Target, a nucleotidyltransferase from Bacteroidota: MDKETVFSIAEKYLYFLVKEKKYDIKKAYLFGSYAKGTAHKDSDIDLAFVVPNDIDTFDMQIQFMFLSRNFSVDIEPHPIKEEDFNISNHLASEIMNTGCEIKLSK

Starting nanobody, numbered sequentially along the chain: QVQLQESGGGLVEAGGSLRLSCLGSGLPSRYYYVGWFRQAPGKEREFVASIRASDGSTNYADSVKGRFTISRDNAKNTVYLQMSSLKPEDTAVYYCAGLTRRTKNVWGQGTQVTVSS

Structure prediction before any mutation:
């Protein structure tokens, strides 16, 4: 699966989460091997979701995993609190440096 | 072929209790997570509770914390949802679901829970 196809899947999934399920998602990113151009056929689709600080991100990740299977079984969702989305956080730094932001079109 | 089968639903008065069962081959250990979801008429299906197959750790929606308990009996291939202090807003069809990394979710057919005031 190429990066353009993966990005299209991610956009549809994000649309569903925001518009249909009404989750409060501040920003979303494709990251990991697909964003870096090192993906192979067994690579995960790593998606980061920046969410409010009062969210239990562990519970949200489980909900997001269940919801993702209608879009792709390869999706690995990573909710991250706004307060943790900064350069001093190793995962957040990777997303900021190599990630591709997913923005909803109208 | 039904892979997951829910049972134990019914009519119960507010403040009452019910235990739902989800029976399935290899449950829960075949799956990464096993969860309960519910759908009220005219509403979207919503998460209720989950159990991690590997270590039995549990998670709950805020609306049910302290009232519902998810558990398992590996010998009987069964996952349970013990519901207590039931409220009319808990009225819904309850679905058992299995999450794997490799395939779409596996869903049961659902069992109706109706809580009267």
């Amino acid at each position: 699966m190429d990066k353009e196809t993966v990005f299209s899947i991610a956009e549809k999934y994000l649309y569903f989460l925001v518009k249909e399920k009404k989750y409060d998602i501040k920003k979303a990113y494709l990251f990991g091997s697909y964003a870096k151009g090192t993906a192979h056929k067994d690579s995960d689709i790593d998606l980061a979701f920046v969410v409010p600080n009062d969210i239990d991100t562990f519970d949200m990740q489980i909900q997001f995993m269940f919801l993702s299977r209608n879009f792709s079984v390869d999706i690995e969702p990573h909710p991250i609190k706004e307060e943790d989305f900064n350069i001093s956080n190793h995962l957040a730094s990777e997303i900021m440096n190599t990630g591709c932001e997913i923005k909803l079109s109208k | 072929q039904v892979q997951l089968q829910e049972s134990g639903g019914g009519l119960v008065e507010a403040g009452g209790s019910l235990r739902l069962s989800c029976l399935g081959s290899g449950l829960p250990s075949r799956y990464y997570y096993v969860g309960w979801f519910r759908q009220a008429p005219g509403k979207e299906r919503e998460f209720v509770a989950s159990i991690r197959a590997s270590d039995g750790s549990t998670n709950y929606a805020d609306s049910v914390k302290g009232r519902f308990t998810i558990s398992r009996d590996n010998a009987k291939n069964t996952v349970y949802l013990q519901m207590s202090s039931l409220k009319p807003e808990d009225t819904a069809v309850y679905y058992c679901a299995g999450l794997t990394r490799r395939t779409k979710n596996v869903w049961g057919q659902g069992t109706q829970v109706t809580v009267s005031s």

All structures and binding outcomes reported here were computed, not measured.

## Mutant 1

Two swaps in the binder's CDR3, leucine 99 to tyrosine and threonine 103 to serine, lowered predicted affinity. Leu99 had rested against target Met65, Phe66 and Arg69, whereas Thr103 only grazed target Arg69 and Val73. The mutant could not be placed reliably on the target, leaving the cause unclear, and the starting design remained the parent sequence.

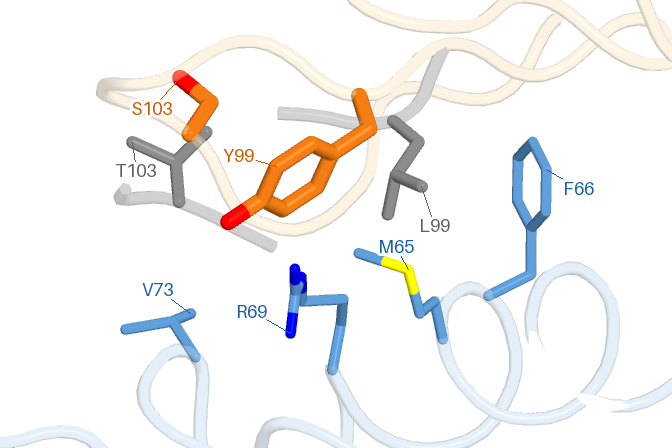
Leucine 99 to tyrosine and threonine 103 to serine on the parent's pose, with old side chains gray, new ones orange, and target Met65, Phe66, Arg69 and Val73 blue. In every panel, a dashed line is a polar contact in that particular model; the description keeps to bonds found in a majority of the models.

## Mutant 2

Alanine 97 to valine, arginine 101 to tyrosine and arginine 102 to lysine, all in CDR3, raised predicted affinity. Arg102 had only brushed target Val73, but Lys102 formed salt bridges with target Asp44 and Asp74 and a hydrogen bond to the Asp42 backbone, pairing its positive charge with an acidic patch. Val97 stayed against target Phe66, and Tyr101 found no lasting partner. Binder Ser50 gained packing against Phe66, while binder Asn105 lost it. No single swap could be credited, and all three entered the parent sequence.

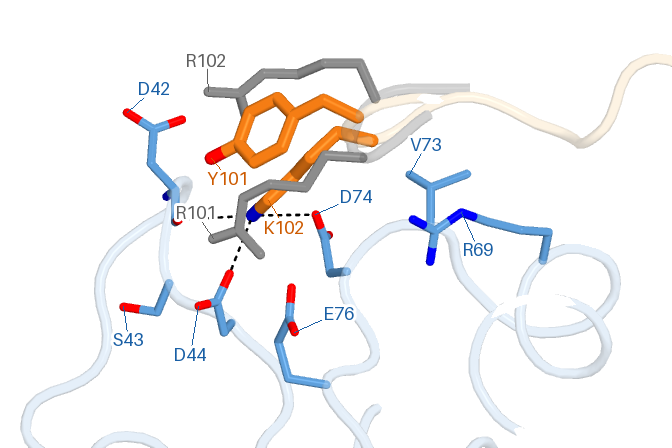
Arginine 102 to lysine and arginine 101 to tyrosine, with target Asp42, Asp44, Arg69, Val73 and Asp74.

## Mutant 3

On changing valine 97 to tyrosine, predicted affinity fell sharply. Valine had packed against target Phe66, where a bulky aromatic ring probably lacked room. No dependable pose emerged, and Val97 stayed.

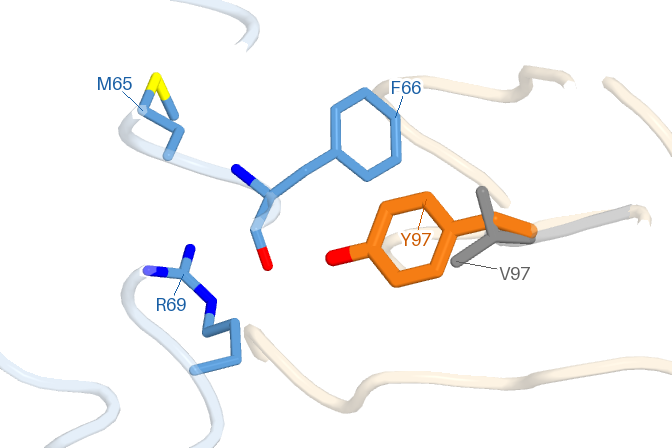
Valine 97 to tyrosine on the parent's pose, with target Met65, Phe66 and Arg69.

## Mutant 4

Swapping lysine 102 to alanine left predicted affinity about level. The links to target Asp42, Asp44 and Asp74 disappeared, and the binder adopted a different pose. The salt bridges thus seemed dispensable, perhaps because the new arrangement compensated. The parent sequence kept lysine.

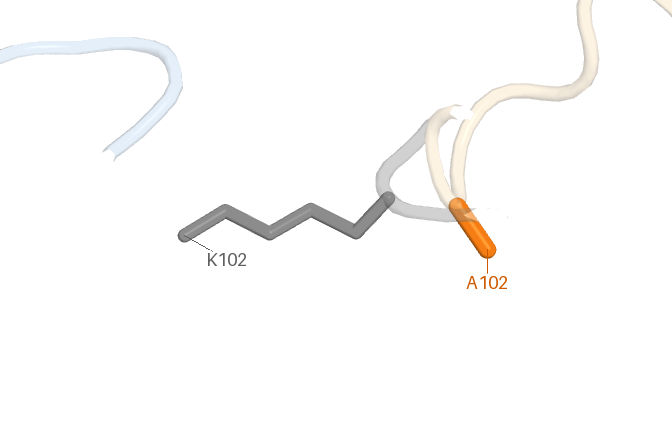
Lysine 102 to alanine, with the parent laid onto the mutant's pose and no target residue near enough to draw.

## Mutant 5

Glycine 35 to serine in CDR1, with glycine 98 to leucine and leucine 99 to isoleucine in CDR3, brought a large fall in predicted affinity. Both glycines had lightly touched target Phe66, and Leu99 had lain against it and Met65. Added bulk or altered branching may have crowded this hydrophobic patch, but no reliable pose was available to show it. None was kept.

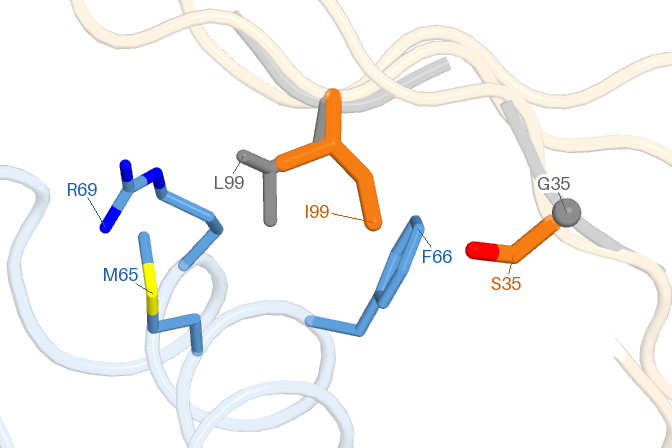
Leucine 99 to isoleucine and glycine 35 to serine on the parent's pose, with target Met65, Phe66 and Arg69.

## Mutant 6

Changing valine 97 to phenylalanine lowered predicted affinity steeply, and the swap was dropped. Valine's contact with target Phe66 gave way to an uncertain pose. Because phenylalanine lacks tyrosine's hydroxyl, ring size was the likelier problem for both.

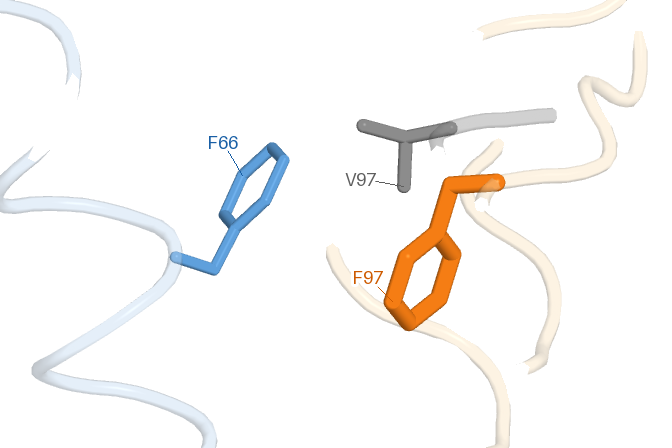
Valine 97 to phenylalanine, beside target Phe66.

## Mutant 7

After a swap of asparagine 105 to lysine in CDR3, predicted affinity fell far below the parent's. Asn105 had hydrogen-bonded to the backbone of target Phe66 and leaned on Arg69. A longer, positive side chain plausibly missed that bond and repelled the arginine, although the mutant's placement was unresolved. Asparagine was retained.

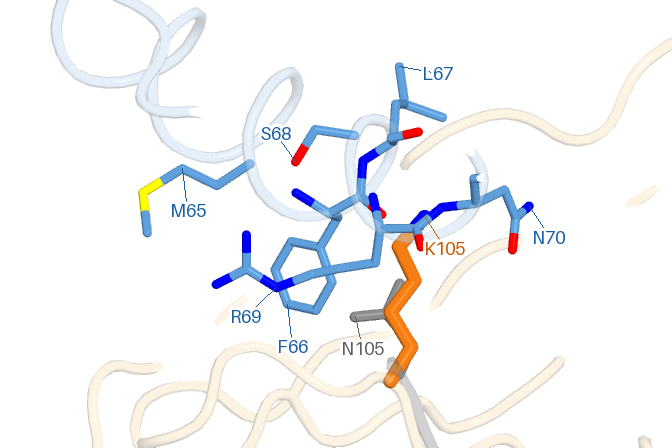
Asparagine 105 to lysine on the parent's pose, with target residues Met65 through Asn70.

## Mutant 8

Lysine 102 to methionine made little difference to predicted affinity and was not adopted. Methionine has similar length but no charge; like alanine, it lost the target aspartates, and the pose changed. This again suggested that charge here was optional.

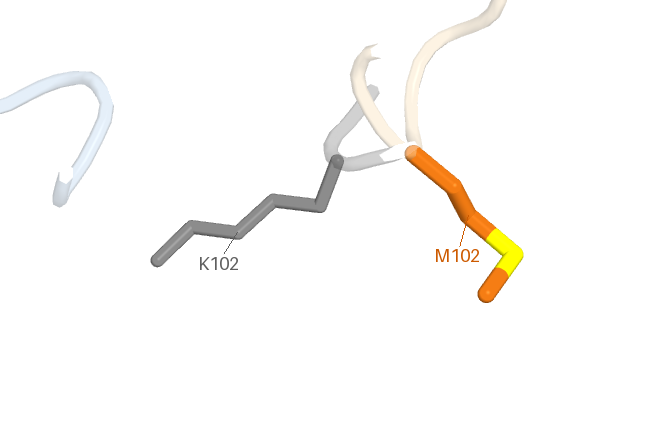
Lysine 102 to methionine, with the parent laid onto the mutant's pose and no target residue within drawing range.

## Mutant 9

Lysine 102 to arginine caused a steep fall in predicted affinity and was discarded. Despite the conserved charge, no trustworthy pose remained. Losing lysine's bonds to the target aspartates had been tolerated with alanine and methionine, so arginine's broad guanidinium group may itself have fitted poorly.

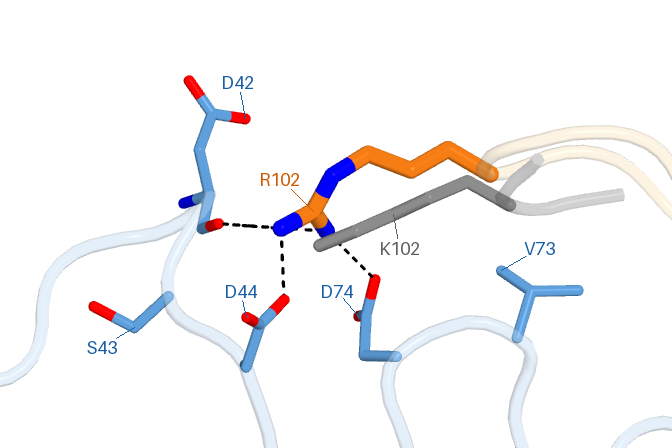
Lysine 102 to arginine, with target Asp42, Ser43, Asp44, Val73 and Asp74.

## Mutant 10

With threonine 103 to serine as the only swap, predicted affinity rose, and Ser103 joined the parent sequence. Both residues made a backbone hydrogen bond to target Arg69, while binder Lys102 lost its bond to target Asp42. These contacts did not explain the gain.

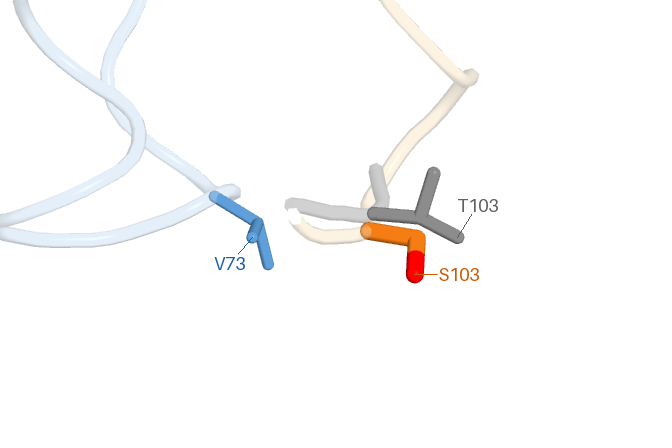
Threonine 103 to serine, beside target Val73.

## Mutant 11

Swapping leucine 99 to tyrosine sent predicted affinity sharply down. Leucine had fitted against target Met65, Phe66 and Arg69, whereas the mutant found no convincing placement. The larger, stiffer side chain apparently did not suit these surroundings, and leucine stayed.

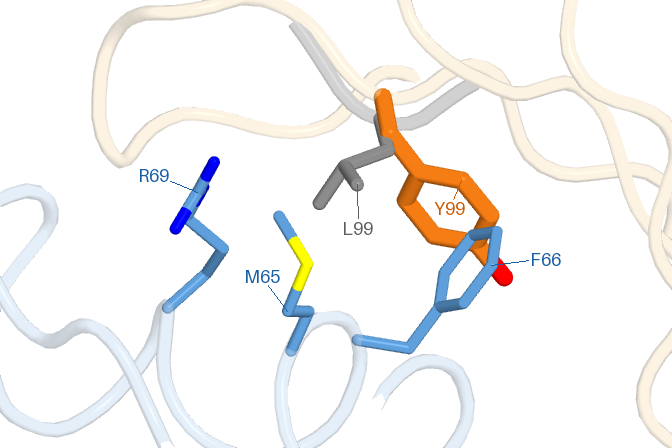
Leucine 99 to tyrosine on the parent's pose, with target Met65, Phe66 and Arg69.

## Mutant 12

Threonine 100 to serine, in CDR3, produced a rise in predicted affinity and was carried forward. The backbone hydrogen bond to target Arg69 persisted, and binder Lys102 regained its bond to the backbone of target Asp42. Removing a methyl group may have let the loop settle more comfortably.

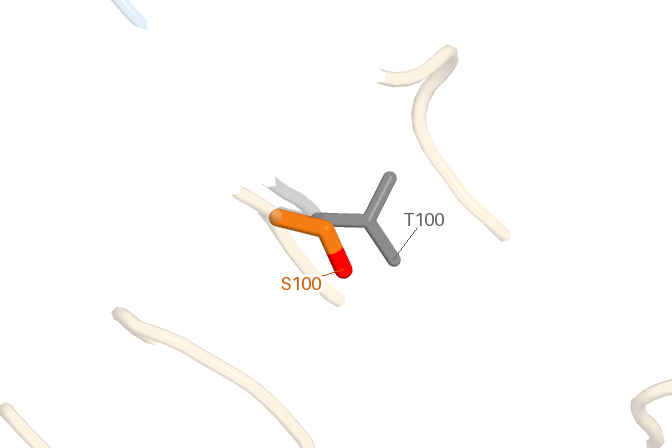
Threonine 100 to serine, with no target residue close enough to draw.

## Mutant 13

Serine 50 to threonine in CDR2 accompanied lysine 102 to glutamine and serine 103 to lysine, and predicted affinity fell greatly. In an altered pose, Thr50 still met target Phe66, but Gln102 held none of lysine's contacts. Position 103 exchanged its bond to target Arg69 for contacts with target Lys21, Tyr23 and Gln63. These new partners apparently did not compensate, and the parent sequence stood.

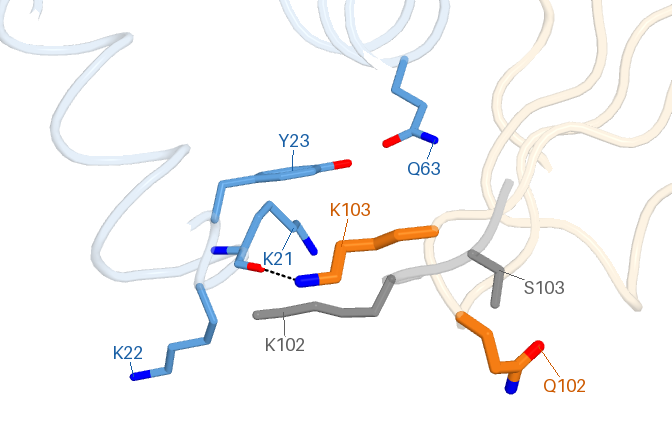
Serine 103 to lysine and lysine 102 to glutamine, with the parent laid onto the mutant's pose beside target Lys21, Lys22, Tyr23 and Gln63.

## Mutant 14

Leucine 99 to tyrosine, now in a parent sequence carrying Ser100, again lowered predicted affinity sharply and was set aside. No credible pose replaced leucine's packing against target Met65, Phe66 and Arg69, so trimming the adjacent residue had seemingly not made room.

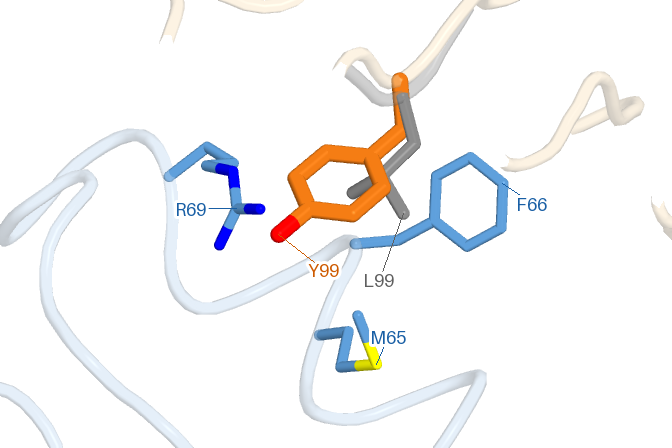
Leucine 99 to tyrosine overlaid on the parent's pose, beside target Met65, Phe66 and Arg69.

## Mutant 15

Reverting valine 97 to alanine and lysine 102 to arginine led to a large fall in predicted affinity. Val97 had contacted target Phe66, and Lys102 the acidic patch; the mutant's contacts could not be assigned. Arginine alone had been enough for such a fall in mutant 9, so alanine's effect remained unknown. Neither reversion was kept.

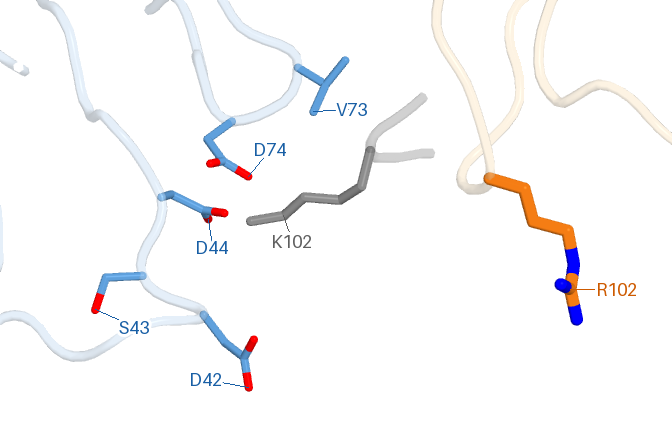
Lysine 102 to arginine on the parent's pose, with target Asp42, Asp44 and Asp74.

## Mutant 16

When glycine 35 to asparagine, serine 103 to arginine and asparagine 105 to serine were combined, predicted affinity fell steeply. Gly35 had skimmed target Phe66, Ser103 had bonded to target Arg69, and Asn105 had engaged both. Crowding, charge repulsion or a lost hydrogen bond could each have contributed, but the pose was too uncertain to tell. All three swaps were dropped.

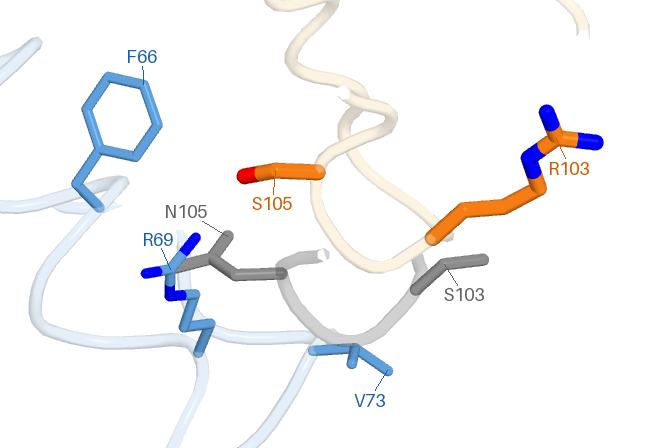
Serine 103 to arginine and asparagine 105 to serine, with target Phe66, Arg69 and Val73.

## Mutant 17

Pairing serine 50 to isoleucine with lysine 102 to asparagine greatly lowered predicted affinity, leaving the parent sequence unchanged. Isoleucine may have been too large for serine's place against target Phe66, and neutral asparagine could not reproduce lysine's salt bridges. No reliable pose emerged, and neither swap was tested alone.

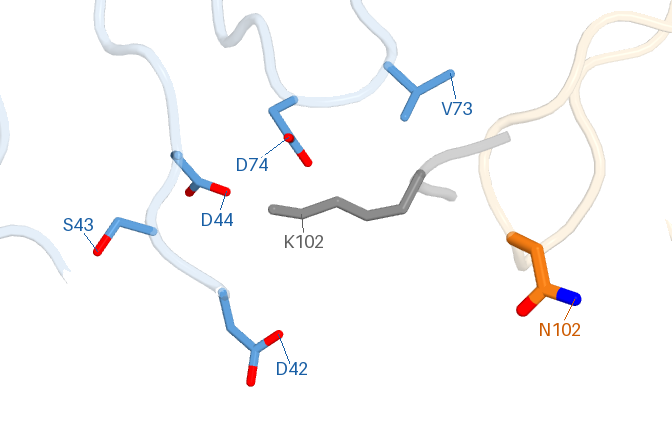
Lysine 102 to asparagine on the parent's pose, with target Asp42, Asp44 and Asp74.

## Mutant 18

Tyrosine 33 to leucine in CDR1, together with leucine 99 to tyrosine, raised predicted affinity, and both swaps were kept. Leu33 preserved the contacts with target Ile62 and Phe66 and added Met65. Tyr99 retained leucine's packing against target Met65, Phe66 and Arg69 and gained a hydrogen bond to Arg69. Binder Phe47 also reached target Ile62.

Tyr99 alone had been strongly disfavored in this same parent sequence, so the smaller residue at 33 probably made room for its ring. Leu33 was never tested alone, leaving tyrosine's own contribution unknown.

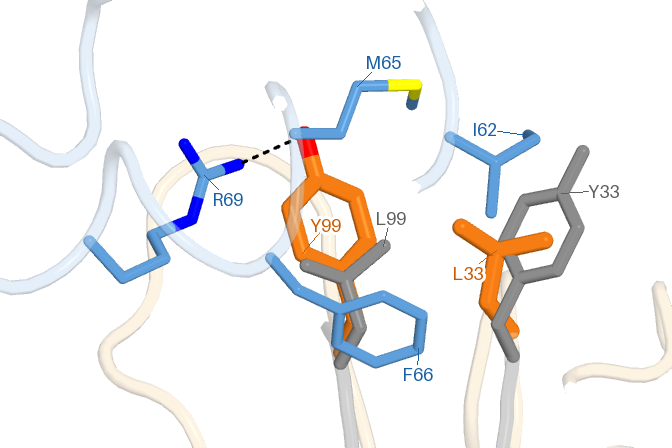
Leucine 99 to tyrosine and tyrosine 33 to leucine, with target Ile62, Met65, Phe66 and Arg69.

## Final design and target preferences

Mutant 18 was the best design overall: QVQLQESGGGLVEAGGSLRLSCLGSGLPSRYYLVGWFRQAPGKEREFVASIRASDGSTNYADSVKGRFTISRDNAKNTVYLQMSSLKPEDTAVYYCVGYSYKSKNVWGQGTQVTVSS

It differed from the start at Leu33, Val97, Tyr99, Ser100, Tyr101, Lys102 and Ser103. Its predicted affinity was far higher, and its interface was modelled with confidence.

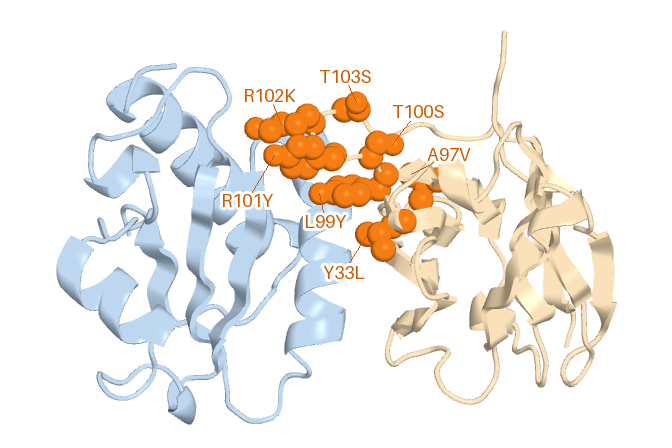
The final complex, with the target pale blue, the binder pale orange and side chains differing from the start as orange spheres.

The predictions favored a closely fitted hydrophobic surface over the target's helical Ile62, Met65 and Phe66, supplied by binder Tyr32, Leu33, Phe37, Phe47, Val97 and Tyr99. Position 97 suited a compact side chain, and tyrosine at 99 was favored only alongside leucine at 33. Around target Arg69, small polar binder residues were preferred: serines at 100 and 103, making backbone hydrogen bonds, and asparagine at 105. Binder Tyr101 and Lys102 reached the target's acidic loops in the final model, although alanine or methionine at 102 had done about as well as lysine in other poses.

The predictions argued against aromatic rings at binder position 97, arginine at 102, lysine at 105, and tyrosines at both 33 and 99. Enlarging Gly35, Ser50 or Gly98, or placing a positive charge at 103, also appeared unfavorable, but those swaps were tested only in combinations.